Researcher: A histidine on one strand of the target sits among framework and CDR2 side chains of our starting nanobody. The target is the SUKH-3 immunity protein from Rothia, possibly just one domain of it.

Target sequence: MIFLPARVREVLDSSGYSHRYAVSDYELNEIKALYQKFGIAINDRVVELMGVVGDRVLEYRNGSIPARGDVPYEISFCLRDVLGKSAKTNILNTRAHISWYEERLHVSGLVPVAIMPSGPMTFYFDDQENIYGILDDLVLGYQGRSLWNSVVKLFDGHDTHVPISRP

Starting nanobody: EVQLQASGGGLVQPGGSLRLSCAASGIGDGLWLMSWYRQAPGKQREVVATIFNSGNTQYQDSVEGRFTISRDMAKNTVYLQMNSLKPEDTAVYFCNALVHNDRLRLYWGQGTQVTVSS

Predicted complex (target, then binder):
């Protein structure tokens, strides 16, 4: 039984999912199969996350939103967008590419979980249940130290700049 | 087209101060954050300070308390006030901006040299 924070329920409601918070078993199995197809190992915490947000596009507002028009962020947990429709996207999610960031961030178990549809930032979930938004040298951390705390940090725009450590 | 122009570098004695400026043009309303990075010879480029659209700021541990990032919203200009400078602060300093107009893009300015030596 998953207890969802009020903030997560609020974002789901405003994104058009108020009728059903949980992703169906069928949809979740398709998500697991897609990770397996790309050779990406996932754990129970990734499964729990995707059981709520999987294959969904969510809109949220936070203090980091640009001033003009109060445009909300969109984040897509649609795994086909995340894991790629092109060779370039596939390379970005290869074991070697992910390991490069794991080494520099001093983290393990990075799994791609979301992408910002209007840009190339990809979001990863790690073994410590933290979220990282990655775009080249720019790494934004959402380090709640637990799954739903990290998701709340993401939705609230509690961004932190995480330095990439030296080799 | 977004352009970033960093300036204000120079030679200064240990304990001295410098103020860097990064003027952004073509940004529009989509500025998410601006950061200062630095790169010393033979080392990787590292983030020094960041200011977010919300006004929130963040600093690398080695500069916190000595450096202050600030923003002039009317001019789309970000400043880095560097006090109590040390030889290890010697580097080329770069600014960047994460901008969300039609799409999300990361833009880099040209570097400005800061040298701290006797």
């Amino acid at each position: 039984m998953i207890f969802l924070p009020a903030r997560v329920r609020e974002v789901l409601d405003s994104s058009g999912y108020s009728h059903r918070y949980a992703v169906s078993d069928y949809e979740l199995n398709e998500i697991k199969a897609l990770y397996q197809k790309f050779g990406i190992a996932i754990n129970d915490r990734v499964v729990e996350l995707m059981g709520v947000v999987g294959d969904r596009v969510l809109e949220y507002r936070n203090g980091s939103i640009p001033a003009r028009g109060d445009v909300p962020y969109e984040i897509s947990f649609c795994l086909r967008d995340v894991l790629g429709k092109s060779a370039k996207t596939n390379i970005l999610n290869t074991r070697a590419h992910i390991s490069w960031y794991e080494e520099r961030l001093h983290v393990s178990g990075l799994v791609p979980v979301a992408i910002m549809p209007s840009g190339p930032m990809t979001f990863y979930f790690d073994d410590q249940e933290n979220i990282y938004g990655i775009l080249d040298d720019l790494v934004l951390g959402y380090q709640g130290r637990s799954l739903w705390n990290s998701v709340v940090k993401l939705f609230d725009g509690h961004d932190t700049h995480v330095p990439i450590s030296r080799p | 087209e977004v352009q970033l122009q960093a300036s204000g570098g120079g030679l200064v004695q240990p304990g001295g101060s410098l103020r860097l400026s990064c003027a952004a043009s073509g940004i529009g309303d989509g500025l998410w954050l601006m950061s200062w990075y630095r790169q010393a010879p033979g080392k990787q480029r590292e983030v020094v300070a960041t200011i977010f659209n919300s006004g929130n700021t963040q600093y690398q541990d080695s500069v916190e308390g000595r450096f202050t990032i600030s923003r002039d919203m009317a001019k789309n200009t970000v400043y880095l006030q560097m006090n109590s400078l040390k030889p290890e602060d010697t580097a080329v300093y770069f600014c960047n901006a994460l901008v969300h107009n039609d799409r999300l893009r990361l833009y880099w300015g040209q570097g400005t040299q800061v040298t701290v030596s006797s």

Numbering runs sequentially along each chain, with no antibody scheme. How does the nanobody sit?

Modeller: Every structure and binding effect here is computed, with nothing measured. That histidine is target H161, and binder Y37, V47, T50 and Q58 surround it. CDR3 lies against target S118 and L138, while CDR1 reaches R68, M116 and D159.

Researcher: Binder Q58, in CDR2, rests against target T160 and H161 and hydrogen bonds to the H161 backbone. Is Q58->N a predicted upgrade or downgrade?

Modeller: A downgrade. The variant has no reliable pose, so its contacts are unknown. Asparagine keeps the amide but is one carbon shorter, and may not reach that backbone.

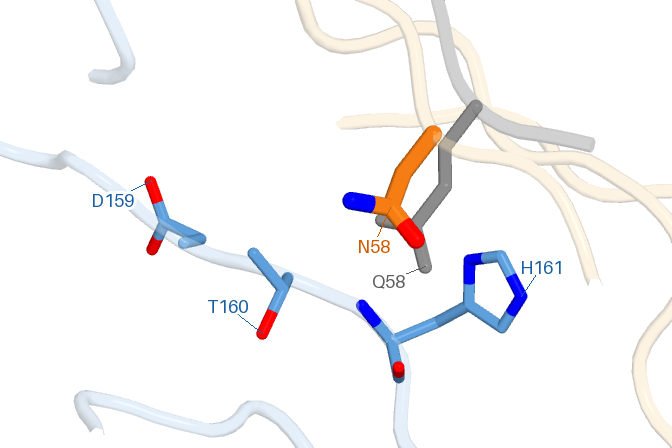
Q58->N beside target D159, T160 and H161, with the old side chain gray, the new one orange and target residues blue. Dashes in these pictures mark polar contacts in a single prediction; the discussion ignores those that don't recur across predictions.

Researcher: Binder S54, also in CDR2, only grazes target G63. Does S54->A tend to improve or spoil modelled binding?

Modeller: It tends to improve it. A54 makes no lasting contact with the target, though binder W32 now leans on target L140. The benefit may be indirect, as the contacts at 54 don't explain it. The mutation joins the parent sequence.

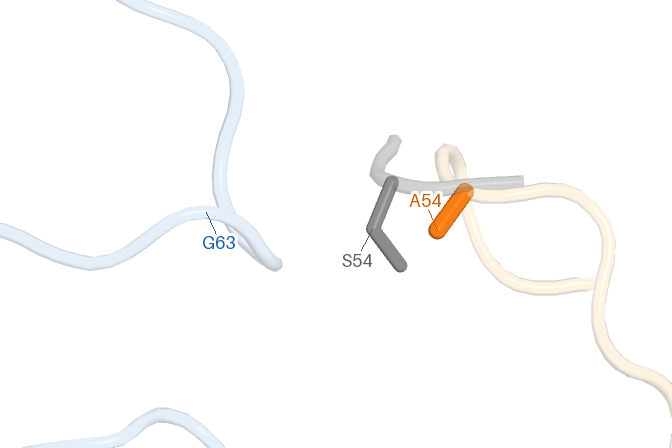
S54->A near target G63.

Researcher: In CDR3, binder H100 lies against target R68 and Y73 and hydrogen bonds to S118. Your verdict on H100->Y: tighter, looser or the same?

Modeller: Much tighter, by prediction. Y100 still meets R68 and Y73, adds M116, and hydrogen bonds to R68 through its own backbone, while the S118 bond goes. Elsewhere, binder Q44 gains a hydrogen bond to target R104. The larger ring probably covers more of this aromatic and methionine surface. Y100 is carried forward.

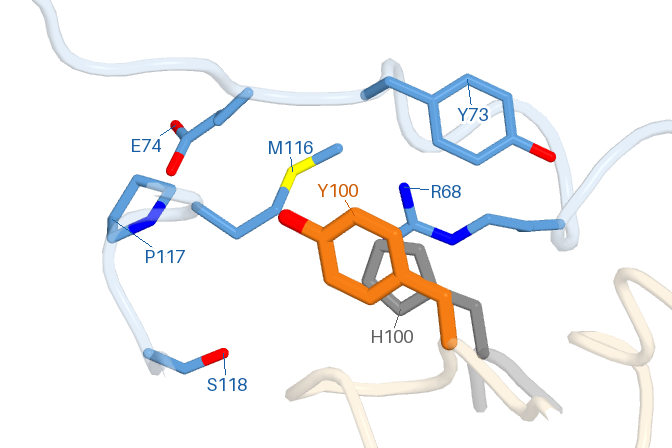
H100->Y among target R68, Y73, E74, M116, P117 and S118.

Researcher: With binder Y100 touching target R68, Y73 and M116, is Y100->N expected to be an upgrade or a downgrade?

Modeller: A downgrade. N100 keeps R68 and Y73 but loses M116 and the backbone bond. Binder L104 gains a backbone hydrogen bond with target S118, but Y37 loses its packing on target D137. A small amide probably cannot cover what the ring does, so tyrosine stays.

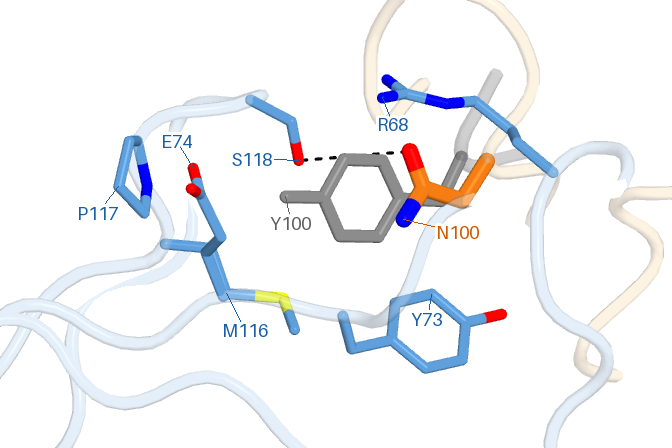
Y100->N among target R68, Y73, E74, M116, P117 and S118.

Researcher: Binder L106, in CDR3, nestles against target L135 and L138. Would L106->K improve or spoil predicted binding?

Modeller: It spoils it badly, and no dependable pose emerges. The likely cause is a charged group placed against leucines, which offer nothing to make up for the water it sheds.

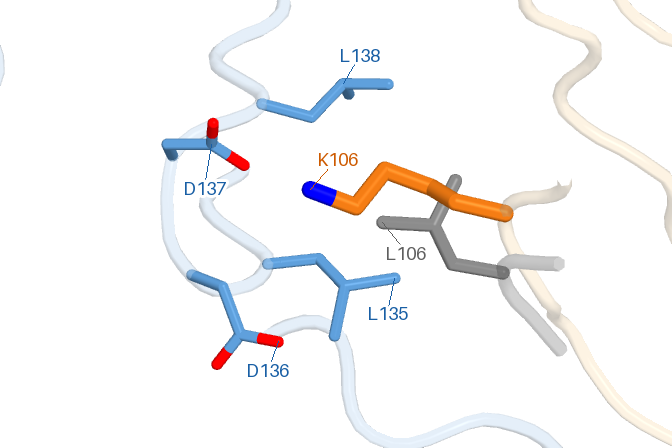
L106->K beside target L135, D136, D137 and L138.

Researcher: Binder D29, in CDR1, just brushes target A67 and R68 in the parent sequence. Is D29->E modelled as tighter, looser or the same?

Modeller: About the same. E29 skims target P66, A67 and G69, and binder W32 loses contact with target Y73. Neither acid seems to engage this loop firmly here. The parent sequence keeps D29.

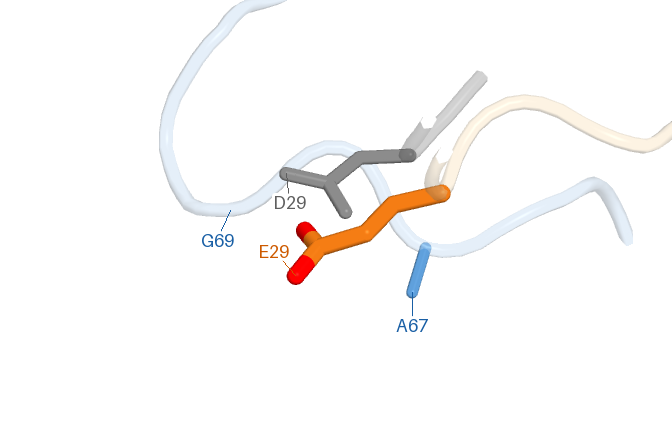
D29->E near target A67 and G69.

Researcher: Binder Q58 sits on target T160 and bonds to the H161 backbone. Is Q58->S an upgrade or a downgrade in the predictions?

Modeller: A downgrade. S58 hardly reaches H161. Binder F52 picks up target L140, but Y37 loses its packing on target D137, and Q44 loses target W100 and R104. Like asparagine, serine is polar but presumably too short.

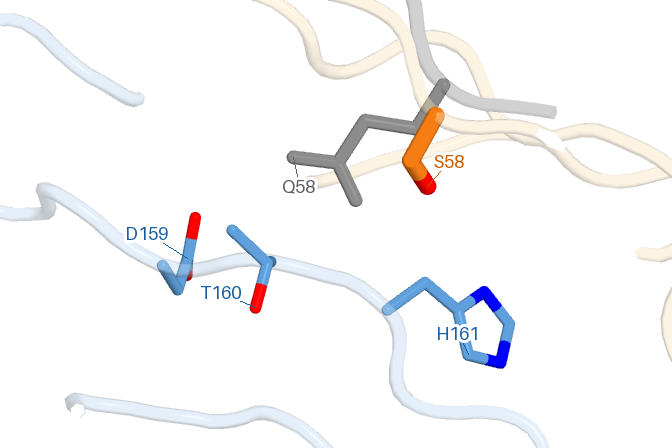
Q58->S beside target D159, T160 and H161.

Researcher: Binder F52, in CDR2, lies over target D159 and T160. Should we expect F52->L to improve or spoil binding?

Modeller: It is predicted to spoil it severely. L52 holds D159 but not T160. Binder N53 gains target I65, while the Y37 packing on target D137 and the Q44 bond to target R104 disappear. Leucine is still hydrophobic, so I infer that this surface wants a broad, flat ring.

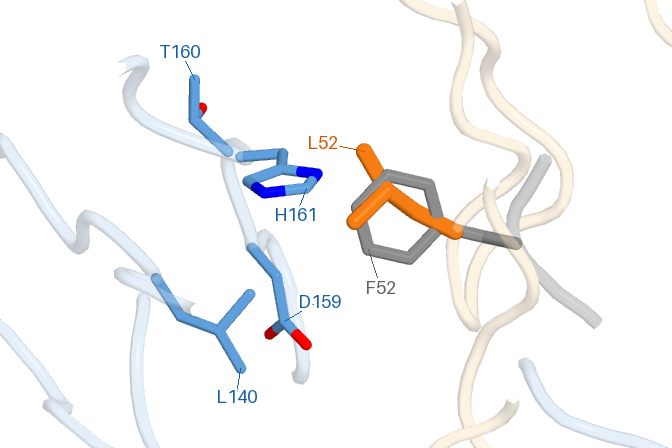
F52->L near target L140, D159, T160 and H161.

Researcher: Take that F52, on target D159 and T160, together with binder D102, which only grazes target S118 from CDR3. What is the computed verdict on F52->W/D102->E?

Modeller: Tighter. W52 spans D159, T160 and H161 and hydrogen bonds to D159, though binder Q58 gives up T160. E102 still only grazes S118. Tryptophan's wider ring and NH donor are a plausible explanation, but neither mutation is tested alone, so the credit belongs to the pair. Both enter the parent sequence.

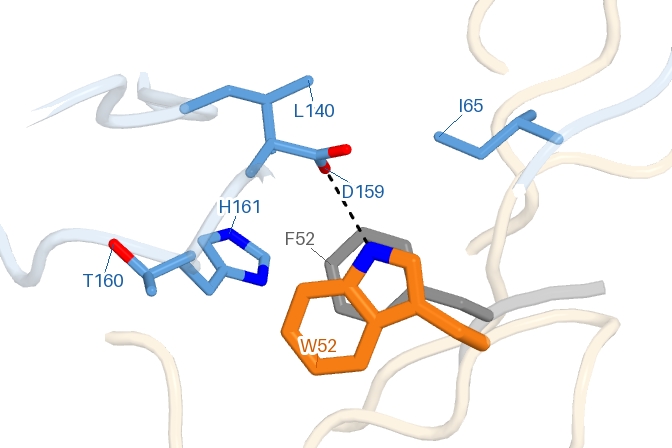
F52->W, from the paired mutation, near target I65, L140, D159, T160 and H161.

Researcher: Binder L106 still rests on target L135 and L138. Is L106->N a modelled upgrade or downgrade?

Modeller: A large downgrade. N106 touches L135 but loses L138, and binder Y37 drops its hydrogen bond to the target D137 backbone. Asparagine is uncharged and close to leucine in size, so alongside lysine it suggests that this spot needs a nonpolar side chain.

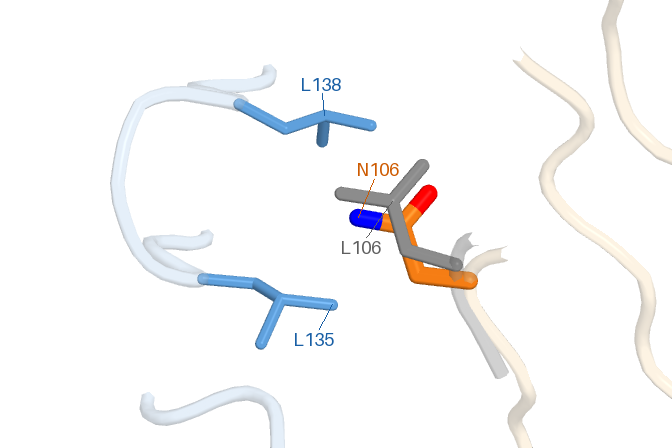
L106->N beside target L135 and L138.

Researcher: In CDR1, binder G30 lightly touches target R68, and binder L33 skims target L138, L140 and D159. Does G30->D/L33->V tend to improve or spoil predicted binding?

Modeller: It tends to spoil it heavily, leaving no trustworthy pose. Losing glycine could restrict the loop, or the shorter, branched valine could fit poorly, but this design cannot separate the two.

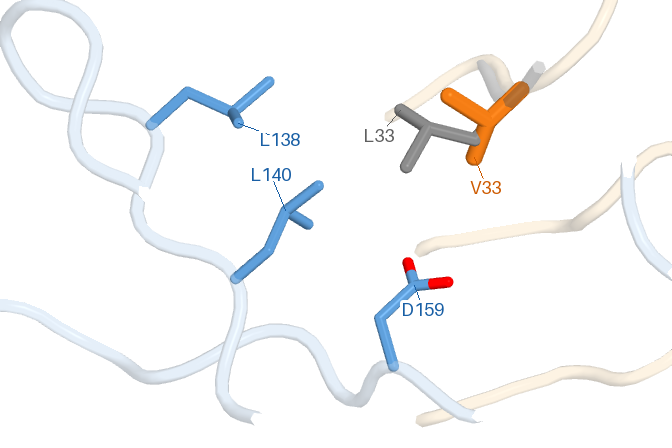
L33->V, from the paired mutation, laid onto the parent sequence's pose near target L138, L140 and D159.

Researcher: Now binder L33 alone, with its light touch on target L138, L140 and D159. Is L33->F expected to bind tighter, looser or the same?

Modeller: Looser. F33 does press against L138, L140 and H161. However, binder W32 loses L140, and binder Y37 loses its hydrogen bonds to H161 and the D137 backbone. The ring seems to gain its contacts by crowding its neighbours. L33 stays.

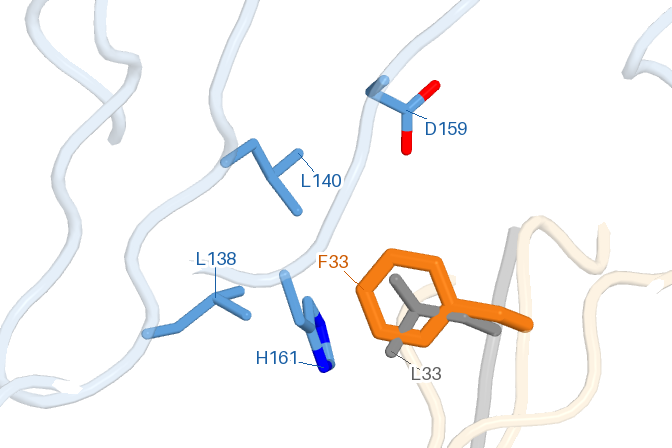
L33->F among target L138, L140, D159 and H161.

Researcher: Binder D29 has no persistent target contact in the current parent sequence. Is D29->T a predicted upgrade or downgrade?

Modeller: Neither; a sideways move. T29 forms a backbone-to-backbone hydrogen bond with target R68, and the backbone of binder E102 bonds to target S118. These additions bring no clear benefit, perhaps because exposed groups bond about as well to water. D29 is retained.

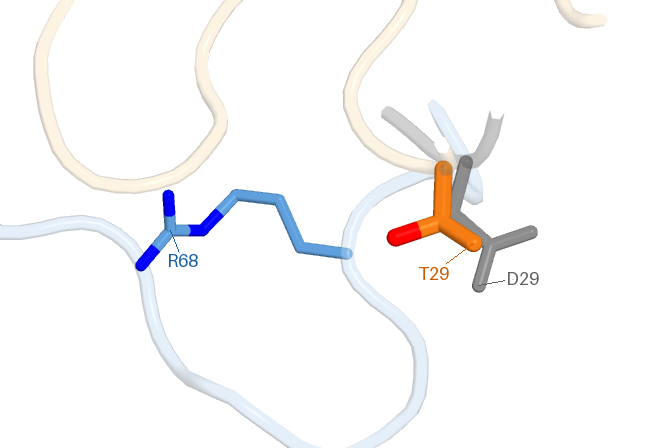
D29->T near target R68.

Researcher: From the same unengaged binder D29, would D29->S improve or spoil computed binding?

Modeller: It seems to do neither. S29 merely brushes target A67. Glutamate, threonine and serine all fare much like aspartate, which suggests that the charge matters little here. The parent sequence is unchanged.

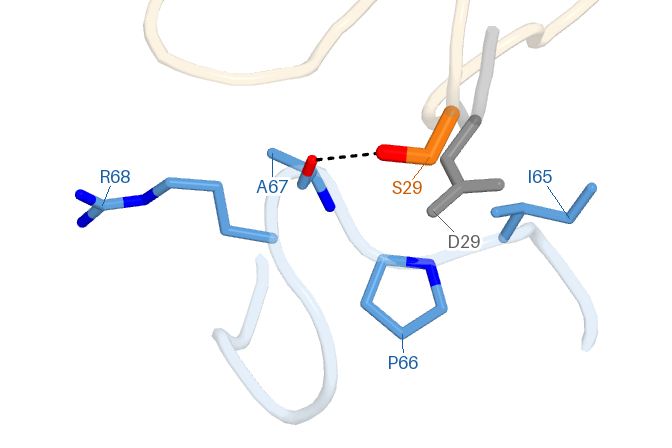
D29->S near target I65, P66, A67 and R68.

Researcher: Binder Q58 now lies against target H161 and still bonds to its backbone. Your verdict on Q58->M?

Modeller: Far looser, in the prediction. M58 rests on T160 and H161, but the hydrogen bond is gone. Methionine has the reach without the amide, whereas asparagine and serine have polar groups without the reach. Glutamine probably suits the position because it has both.

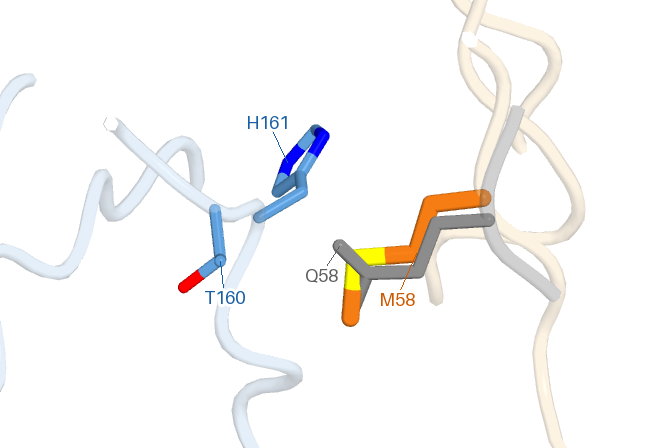
Q58->M beside target T160 and H161.

Researcher: Which design comes out best overall?

Modeller: The one carrying F52->W/S54->A/H100->Y/D102->E. It is predicted to bind far better than the start, and its modelled interface is confident.

Final nanobody: EVQLQASGGGLVQPGGSLRLSCAASGIGDGLWLMSWYRQAPGKQREVVATIWNAGNTQYQDSVEGRFTISRDMAKNTVYLQMNSLKPEDTAVYFCNALVYNERLRLYWGQGTQVTVSS

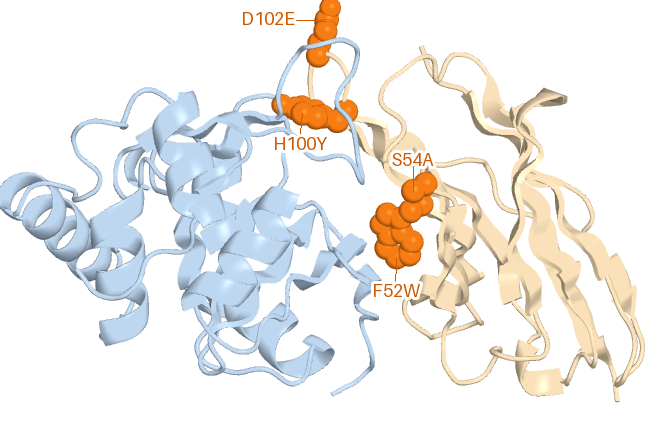
The whole final complex, with the target pale blue, the binder pale orange and the side chains that differ from the start as orange spheres.

Researcher: What does this target want from a binder?

Modeller: The predictions favor aromatic and hydrogen bonding side chains around target D159 to H161. That means a large ring at binder 52, with tryptophan in the best design, and glutamine at 58 to reach the H161 backbone. They also favor tyrosine at 100, which in the final model lies on target Y73 and bonds to the E74 backbone, and leucine at 106 against target L135 and L138.

Other binder residues carry the interface without being tested by mutation. W32 covers target I65, Y73, M116 and L140 and bonds to D159. Y37 and T50 hydrogen bond to H161, R45 forms a salt bridge with target D137, and Q44 meets target W100 and R104.

Alanine is preferred to serine at binder 54, for unclear reasons, and 29 tolerates each polar replacement tried. The predictions argue against polar or charged residues at 106, shorter or nonpolar ones at 58, leucine at 52, asparagine at 100 and the G30->D/L33->V pair. They also disfavor phenylalanine at 33, where added packing comes with the loss of neighbouring hydrogen bonds.